The target is a DUF503 domain-containing protein from Myxococcia.

Target sequence: MIVGACVVELHIEGAQSLKAKRGVIRSIVRRVRNEFNLAVSEIGGQDTWQYAALGLAAAGMDAATVRSVLERAGEFIEELHLARVLSADIEVVDLPHDERPWNPDGEEDEDED

Starting nanobody sequence: QVKLQQSGGGLVQPGGSLRLSCAASESISGSYIWGWYRQAPGNQRELVATISPFNRADYADSVKGRFTISRDNAKNTVYLQMNNLEPGDTAVYYCNLEIPESPDSGVDYWGQGTQVTVSS

In silico complex, binder last:
């Protein structure tokens, strides 16, 4: 299994309160979720008026495809013009899925009760 | 600390081309905003081009269509390809790298400057 994550740091210019900043972040998160099949969360800056960190995550079979969807989501965030993207950090890892033994002919047949 | 080392300037005739390079001294994890600025004698430093963490390039009106910013994250390097150079492009060119250090602050790193002279 290929797992990709991206941390995106944002500057929200003109936010004059936490309420105003949270409204902008909520809009960005909702729009990304609507456009992409990704997990999206605010992971930092919850108490800062003009800063937020977003976490994006995807899984797939191909590292290039997983990286590409994270990059396209980052480009989408930039095109919203709701915040200035300060940084992006994409990490893609191969997590071997567990090949646990299972016996489709075995254990359920032995359940006499 | 990150240091930015510039190269590639010089003297060129009008209509000529130059490629500026700016390399960071250390490998930098992640993608950040790079920029090129220039300063002619007696003037304030002005923005020439930026490239975003997702490769969105923006240019000053005076250089659009002639200059191209690009980067190679594997080499921690930003480039400025300068075509159809004009005498008005004569200046010292500086690269810039903006790295966020905390939720409310960042650090700007600047290259040492590279002279570009366009003379007829």
């Amino acid at each position: 299994m290929i797992v990709g994550a991206c941390v995106v740091e944002l500057h929200i210019e003109g936010a004059q309160s936490l309420k105003a900043k949270r409204g902008v972040i909520r809009s960005i998160v909702r729009r990304v979720r609507n456009e992409f099949n990704l997990a999206v969360s605010e992971i930092g800056g919850q108490d800062t008026w003009q800063y937020a960190a977003l976490g994006l995550a995807a899984a797939g079979m191909d590292a290039a495809t997983v990286r590409s969807v994270l990059e396209r989501a980052g480009e989408f965030i930039e095109e919203l013009h709701l915040a200035r993207v300060l940084s992006a950090d994409i990490e893609v890892v191969d997590l071997p899925h567990d090949e646990r033994p299972w016996n489709p002919d075995g254990e359920e047949d032995e359940d006499e009760d | 600390q990150v240091k930015l080392q510039q190269s590639g300037g010089g003297l060129v005739q009008p209509g000529g081309s130059l490629r500026l390079s700016c390399a960071a001294s250390e490998s930098i994890s992640g993608s950040y905003i790079w920029g090129w600025y220039r300063q002619a004698p007696g003037n304030q430093r002005e923005l020439v081009a930026t490239i975003s963490p997702f490769n969105r390039a923006d240019y000053a009106d005076s250089v659009k269509g002639r200059f191209t910013i690009s980067r190679d994250n594997a080499k921690n390097t930003v480039y400025l390809q300068m075509n159809n150079l004009e005498p008005g492009d004569t200046a010292v060119y500086y690269c810039n790298l903006e790295i966020p250090e905390s939720p409310d602050s960042g650090v700007d790193y600047w290259g040492q400057g590279t002279q570009v002279t366009v003379s007829s």

All structures and binding outcomes described here are computed predictions, not laboratory measurements.

## Trial 1: Changes in CDR1 and CDR3

In the starting nanobody, S29 hydrogen-bonds to target D89, E98 forms a salt bridge with target R84, and G106 has no lasting contact. What does S29F+E98I+G106R do?

Result: It is predicted to improve binding and becomes the best design so far. F29 and I98 make no steady contact, but R106 rests against target L86, and binder I33 and P103 gain contacts with target R84 and T48, respectively. The added packing may outweigh the lost polar bonds, though no single substitution can be credited.

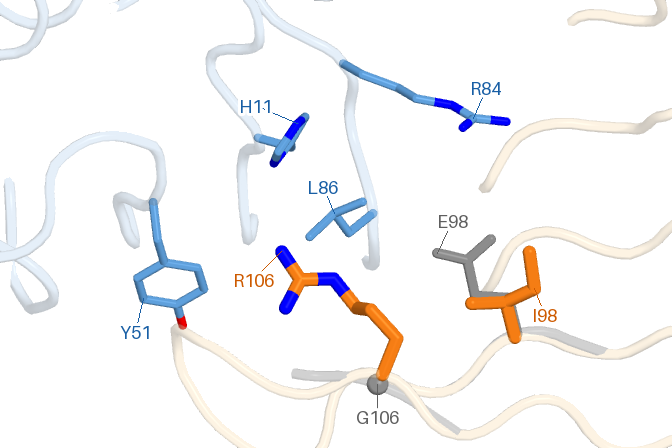
G106R and E98I near target H11, Y51, R84 and L86, with old side chains gray, new ones orange and target residues blue. The close-ups each come from a single predicted structure, whose polar contacts are dashed; the text follows the consensus of the predictions, so the two can differ.

## Trial 2: Larger side chains at 32 and 33

Binder Y32 lies against target S87, and its neighbor I33 against target R84 and L86. How does enlarging both with Y32W+I33Y affect the design?

Result: Binding is predicted to be greatly impaired, and the nanobody can no longer be placed with confidence. The bulkier rings may not fit along this target strand.

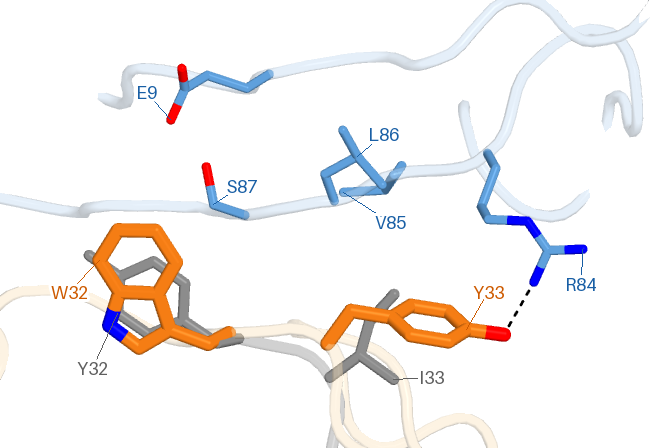
Y32W and I33Y beside target E9 and R84 through S87.

## Trial 3: Leucine at 54, tyrosine at 106

Binder F54 sits between a target helix (E71, G74, E75, E78) and strand (V85, A88), while binder R106 touches target L86. What happens with F54L+R106Y?

Result: The pair is predicted to impair binding severely. Y106 keeps the L86 contact, and binder P53 gains one, but L54 no longer reaches target E71 and binder P103 loses target T48. Leucine plausibly fills the space between helix and strand less well than a flat ring.

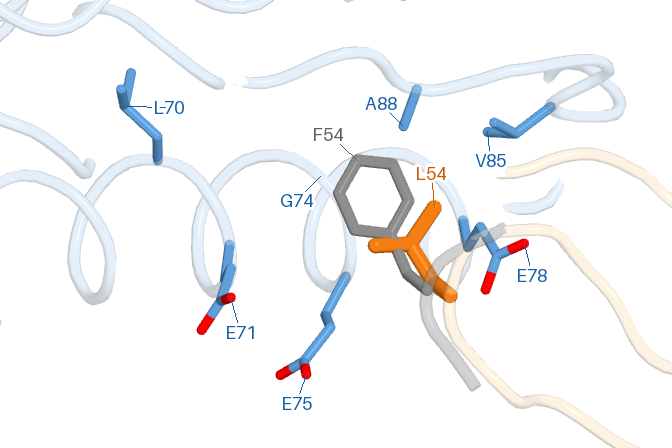
F54L among target E71, G74, E75, E78, V85 and A88.

## Trial 4: Proline at 33, methionine at 54

Binder I33 covers target R84 and L86, and binder F54 occupies the groove between helix and strand. Can I33P+F54M serve the same surfaces?

Result: Predicted binding is heavily impaired, with no reliable bound arrangement. Proline may distort the backbone at 33, and flexible methionine may be a poor stand-in for a rigid ring.

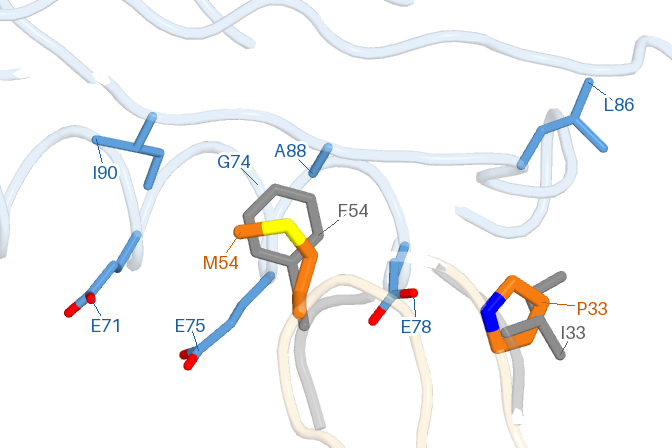
I33P and F54M with target E71, G74, E75, E78, L86 and A88.

## Trial 5: Smaller residues at 54, 56 and 106

Near the groove-filling F54, binder R56 grazes target E78, E79 and H81. Binder R106 leans on target L86. What follows from shrinking all three with F54S+R56N+R106G?

Result: This is predicted to impair binding sharply, leaving the nanobody's position uncertain. Serine would leave the groove largely empty, a likely cost, although the two arginines go at the same time.

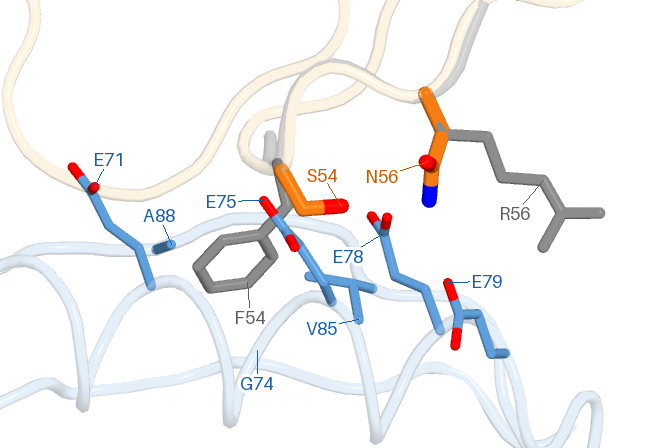
F54S and R56N, overlaid on the earlier design's pose, near target G74, E78, E79 and V85.

## Trial 6: Small polar residues at 32 and 106

Binder Y32 and R106 touch adjacent residues of the target strand, S87 and L86. How does Y32N+R106S fare?

Result: It is predicted to impair binding, though less than trials 2 to 5. N32 only brushes target L86 and S87, and S106 has no stable partner. Losing the broad tyrosine face is a plausible cause, but the two effects cannot be separated.

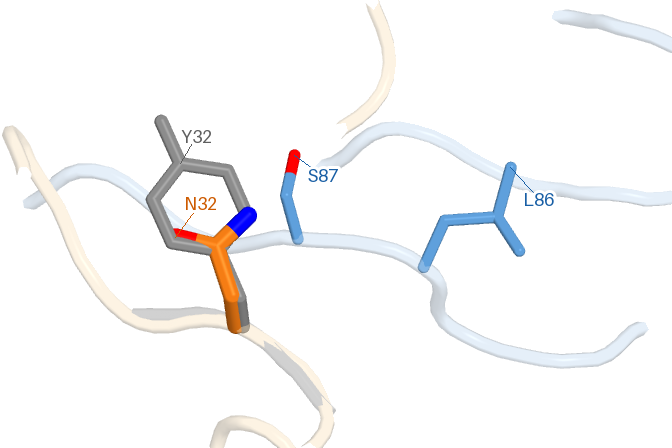
Y32N next to target L86 and S87.

## Trial 7: Histidine at 30, proline at 56

Binder G30 makes only glancing contact with target A88 and D89, as does binder R56 with target E78, E79 and H81. What is the effect of G30H+R56P?

Result: A large impairment of binding is predicted, and no dependable pose emerges. Such faint original contacts do not explain it. Removing a glycine or adding a proline restricts the backbone, so loop shape may be responsible.

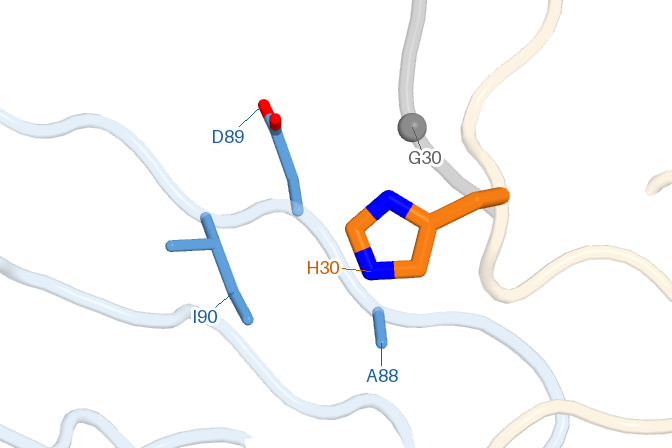
G30H, overlaid on the earlier design's pose, beside target A88, D89 and I90.

## Trial 8: A hydroxyl in each loop

Binder I33 meets target R84 and L86, binder F54 fills the groove, and binder D104 skims target T48. What does I33S+F54Y+D104S bring?

Result: The combination is predicted to impair binding strongly, with no clear placement on the target. Serine gives up hydrophobic surface, and tyrosine's hydroxyl may be hard to accommodate in the groove.

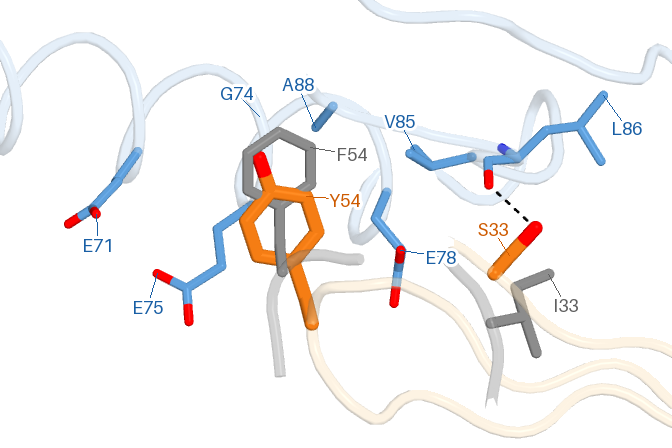
I33S and F54Y with target E71, G74, E78, V85, L86 and A88.

## Trial 9: Three neighbors in CDR1

Binder S31 forms a backbone-to-backbone hydrogen bond with target A88. On either side of it, G30 lightly touches target A88 and D89, and Y32 covers target S87. How does this stretch respond to G30L+S31K+Y32L?

Result: Modelled binding is greatly impaired, and the complex is too uncertain to read contacts from. The loop may depend on glycine's flexibility, tyrosine's ring or both to line up with the strand.

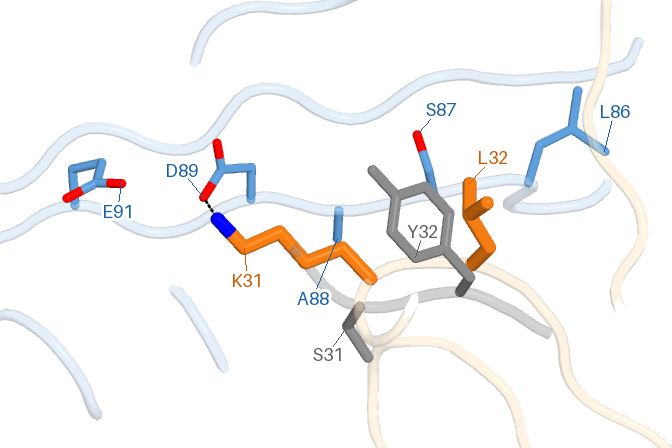
S31K and Y32L alongside target L86 through D89 and E91.

## Trial 10: Lysine, histidine and phenylalanine

While binder S31 and Y32 hold target A88 and S87, binder P103 sits against target T48 and Y51. What comes of S31K+Y32H+P103F?

Result: It is predicted to impair binding severely. Yet K31 keeps the backbone bond and adds a salt bridge to target E71, H32 still meets S87, and F103 retains Y51 while trading T48 for target G44 and G45. The contacts offer no clear explanation, and a new salt bridge evidently guarantees nothing.

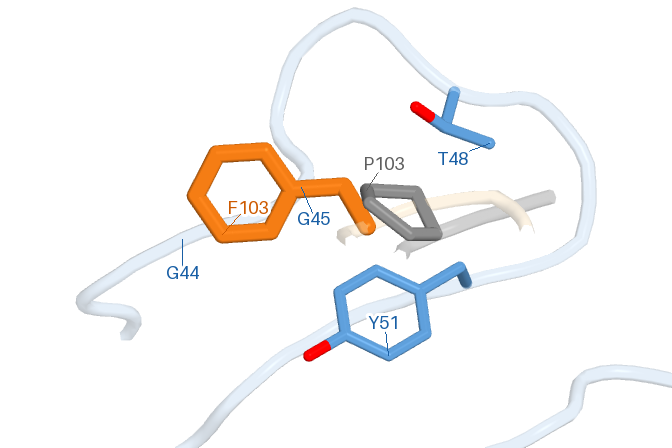
P103F near target G44, G45, T48 and Y51.

## Trial 11: Three neighbors in CDR2

In the binder's CDR2, S52 hydrogen-bonds to target E78, P53 rests on target V85 and S87, and F54 enters the groove. What if all three change, as S52D+P53Q+F54Y?

Result: Binding is predicted to be badly impaired, with no trustworthy pose. Aspartate could repel target E78, and losing proline could loosen the turn that presents residue 54.

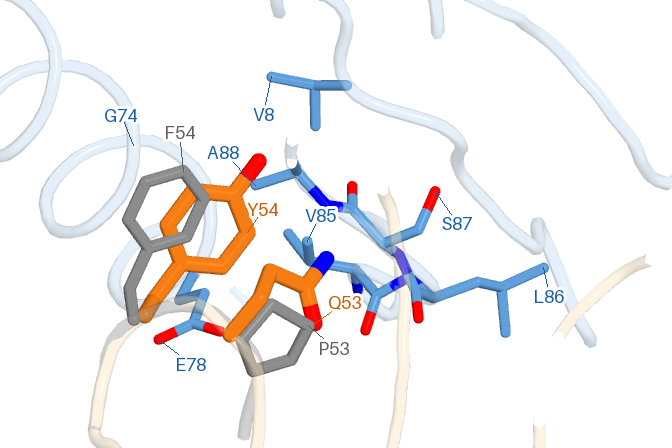
P53Q and F54Y, overlaid on the earlier design's pose, with target V8, G74, E78, V85 and S87.

## Trial 12: Leucine, serine and arginine

Binder I33 contacts target R84 and L86, binder F54 spans helix and strand, and binder D104 just reaches target T48. Where does I33L+F54S+D104R lead?

Result: It leads to a large predicted impairment of binding and an unresolved binding position. As in trial 5, removing the ring at 54 is a likely contributor, though the other substitutions may also matter.

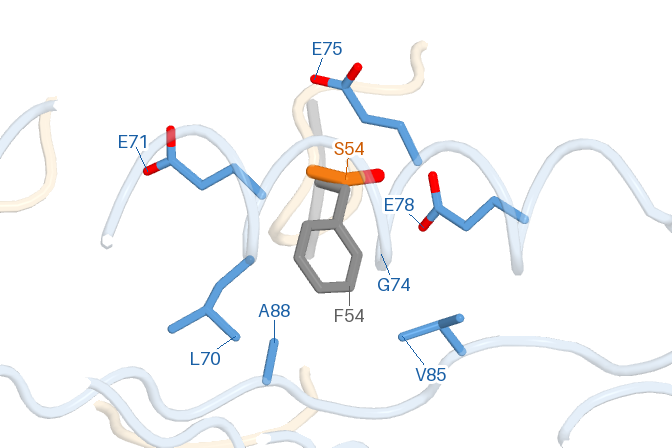
F54S, overlaid on the earlier design's pose, among target E71, G74, E75, E78, V85 and A88.

## Trial 13: Asparagines at 31 and 32

Binder S31 bonds to the backbone of target A88, and binder Y32 lies over target S87. How does the strand receive S31N+Y32N?

Result: The pair is predicted to impair binding greatly, and the nanobody finds no convincing position. Y32N also appeared in the milder setback of trial 6, which suggests that N31 adds a cost, although the two variants differ at 106 too.

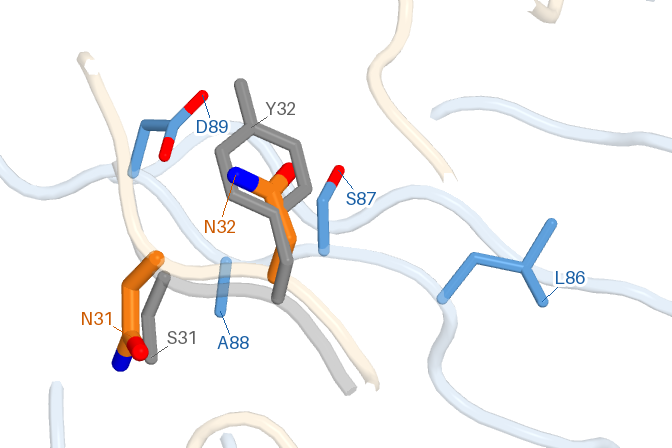
S31N and Y32N beside target L86, S87, A88 and D89.

## Trial 14: Tryptophans at 54 and 103

Binder F54 nestles over target G74 in the groove, and binder P103 meets target T48 and Y51. What does the extra aromatic surface of F54W+P103W do?

Result: Predicted binding is sharply impaired, without a reliable model of the complex. The hollow beside G74, which lacks a side chain, may suit a phenyl ring but not the larger indole. Bulk at 103 could also interfere.

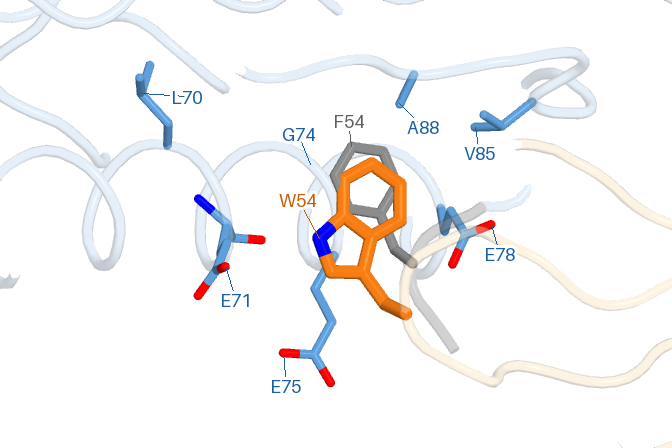
F54W among target L70, E71, G74, E75, E78, V85 and A88.

## Trial 15: Arginine at 32, tyrosine at 54

Binder Y32 touches target S87, and binder F54 extends from target V85 and A88 to the helix, including E71. How does Y32R+F54Y compare?

Result: It is predicted to impair binding heavily, and the nanobody shifts. R32 forms a salt bridge with target D89, which also gains a hydrogen bond from binder S31. Binder I33 makes a backbone bond with target L86, and binder D58 meets target R84. However, Y54 loses target E71 and binder R106 loses target L86. The new polar bonds may come at the expense of overall fit.

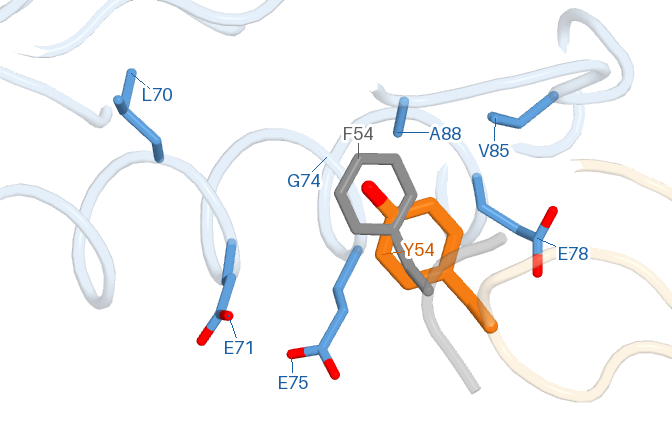
F54Y with target E71, G74, E75, E78, V85 and A88.

## Trial 16: Threonine at 33, arginine at 104

Binder I33 presses against target R84 and L86, whereas binder D104 hardly meets target T48. What is the outcome of I33T+D104R?

Result: A severe impairment of binding is predicted, with the pose left in doubt even though F54 is intact. Threonine is branched like isoleucine but smaller and polar, so it may cover this patch poorly. The charge reversal at 104 is another candidate.

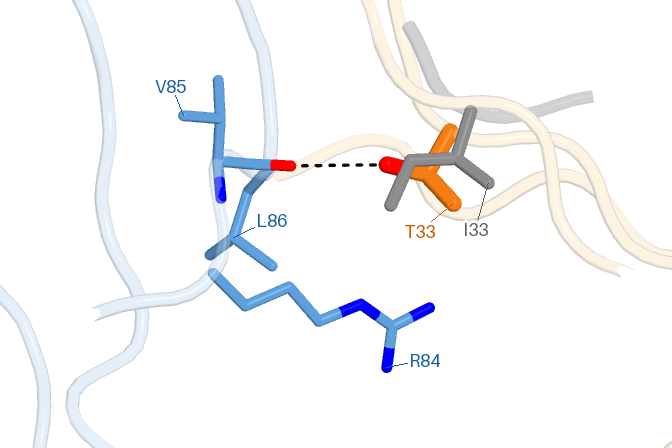
I33T beside target R84, V85 and L86.

## Trial 17: Glycine at 100, asparagine at 106

Binder P100 fits against target E9, L86 and S87, and binder R106 shares the L86 contact. What happens with P100G+R106N?

Result: These substitutions are predicted to impair binding strongly. G100 retains only a faint contact with E9, and N106 with L86. Proline probably supplies both a packing surface and loop stiffness, neither of which glycine offers.

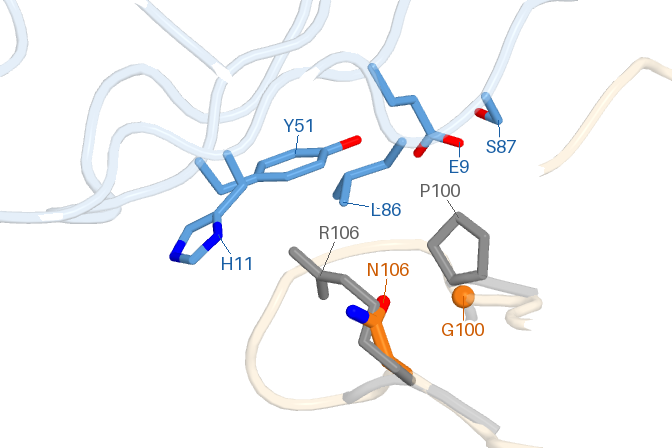
P100G and R106N near target E9, H11, Y51, L86 and S87.

## Trial 18: Glutamine at 103, threonine at 106

Binder P103 rests on target T48 and Y51, and binder R106 on target L86. How does P103Q+R106T fare?

Result: It is predicted to improve binding, and both substitutions join the best design so far. Q103 keeps the T48 and Y51 contacts and adds a hydrogen bond to T48, while T106 has no persistent contact. The new bond is a plausible source of the gain, though it is not tested alone. Arginine's contact with L86 appears dispensable.

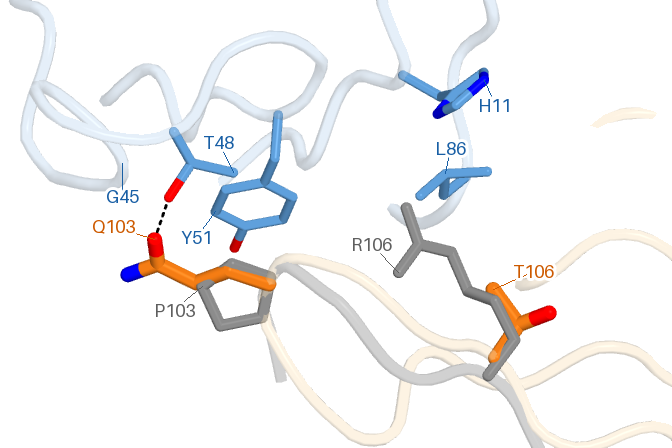
P103Q and R106T with target H11, G45, T48, Y51 and L86.

## Trial 19: Asparagine at 30, methionine at 31

Binder G30 grazes target A88 and D89, and binder S31 both lies against A88 and bonds to its backbone. What does G30N+S31M change?

Result: Predicted binding is essentially unchanged, so neither substitution is kept. N30 settles against target D89, and M31 preserves the A88 interactions while reaching target I90. The backbone bond needs no particular side chain, which may explain the tolerance, but the extra contacts bring no evident benefit.

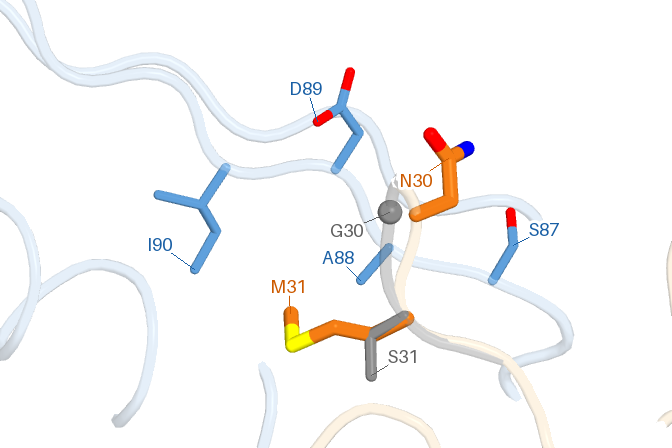
G30N and S31M alongside target S87, A88, D89 and I90.

## What this target wants from a binder

The best design overall comes from trial 18. It carries S29F+E98I+P103Q+G106T relative to the starting nanobody and is predicted to bind far better, with a confidently modelled interface.

Final sequence: QVKLQQSGGGLVQPGGSLRLSCAASESIFGSYIWGWYRQAPGNQRELVATISPFNRADYADSVKGRFTISRDNAKNTVYLQMNNLEPGDTAVYYCNLIIPESQDSTVDYWGQGTQVTVSS

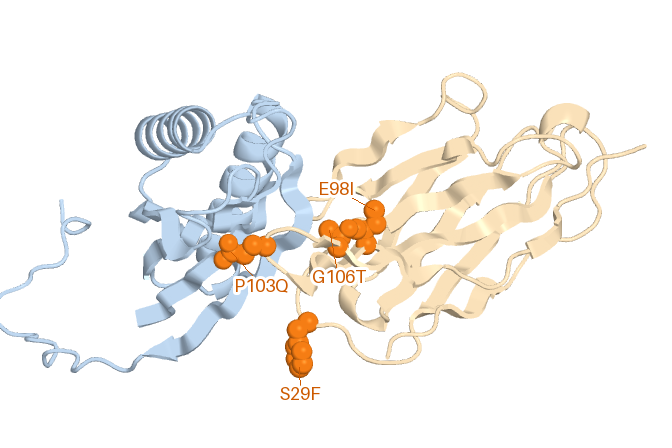
The whole final complex, with the target pale blue, the binder pale orange and side chains that differ from the start as orange spheres.

The predictions favor a binder that follows the target strand from R84 to A88. On the binder, that means a backbone hydrogen bond from position 31 to A88, tyrosine at 32 over S87, hydrophobic isoleucine at 33 against R84 and L86, and compact, rigid prolines at 53 and 100.

They also favor phenylalanine at binder position 54, reaching target V8 between that strand and the helix around G74, with a small hydrogen-bonding serine at 52 facing target E78. At binder position 103, glutamine suits target T48 and Y51 by combining packing with a hydrogen bond. Binder positions 29, 98 and 106 need no steady target contact.

Every trial changes several residues, so these individual preferences remain inferences. Still, each variant that replaces binder Y32, I33 or F54 is predicted to impair binding, even when the replacement is chemically similar. The predictions argue against resizing those side chains, introducing proline at 33 or 56, or giving up close packing for an extra salt bridge.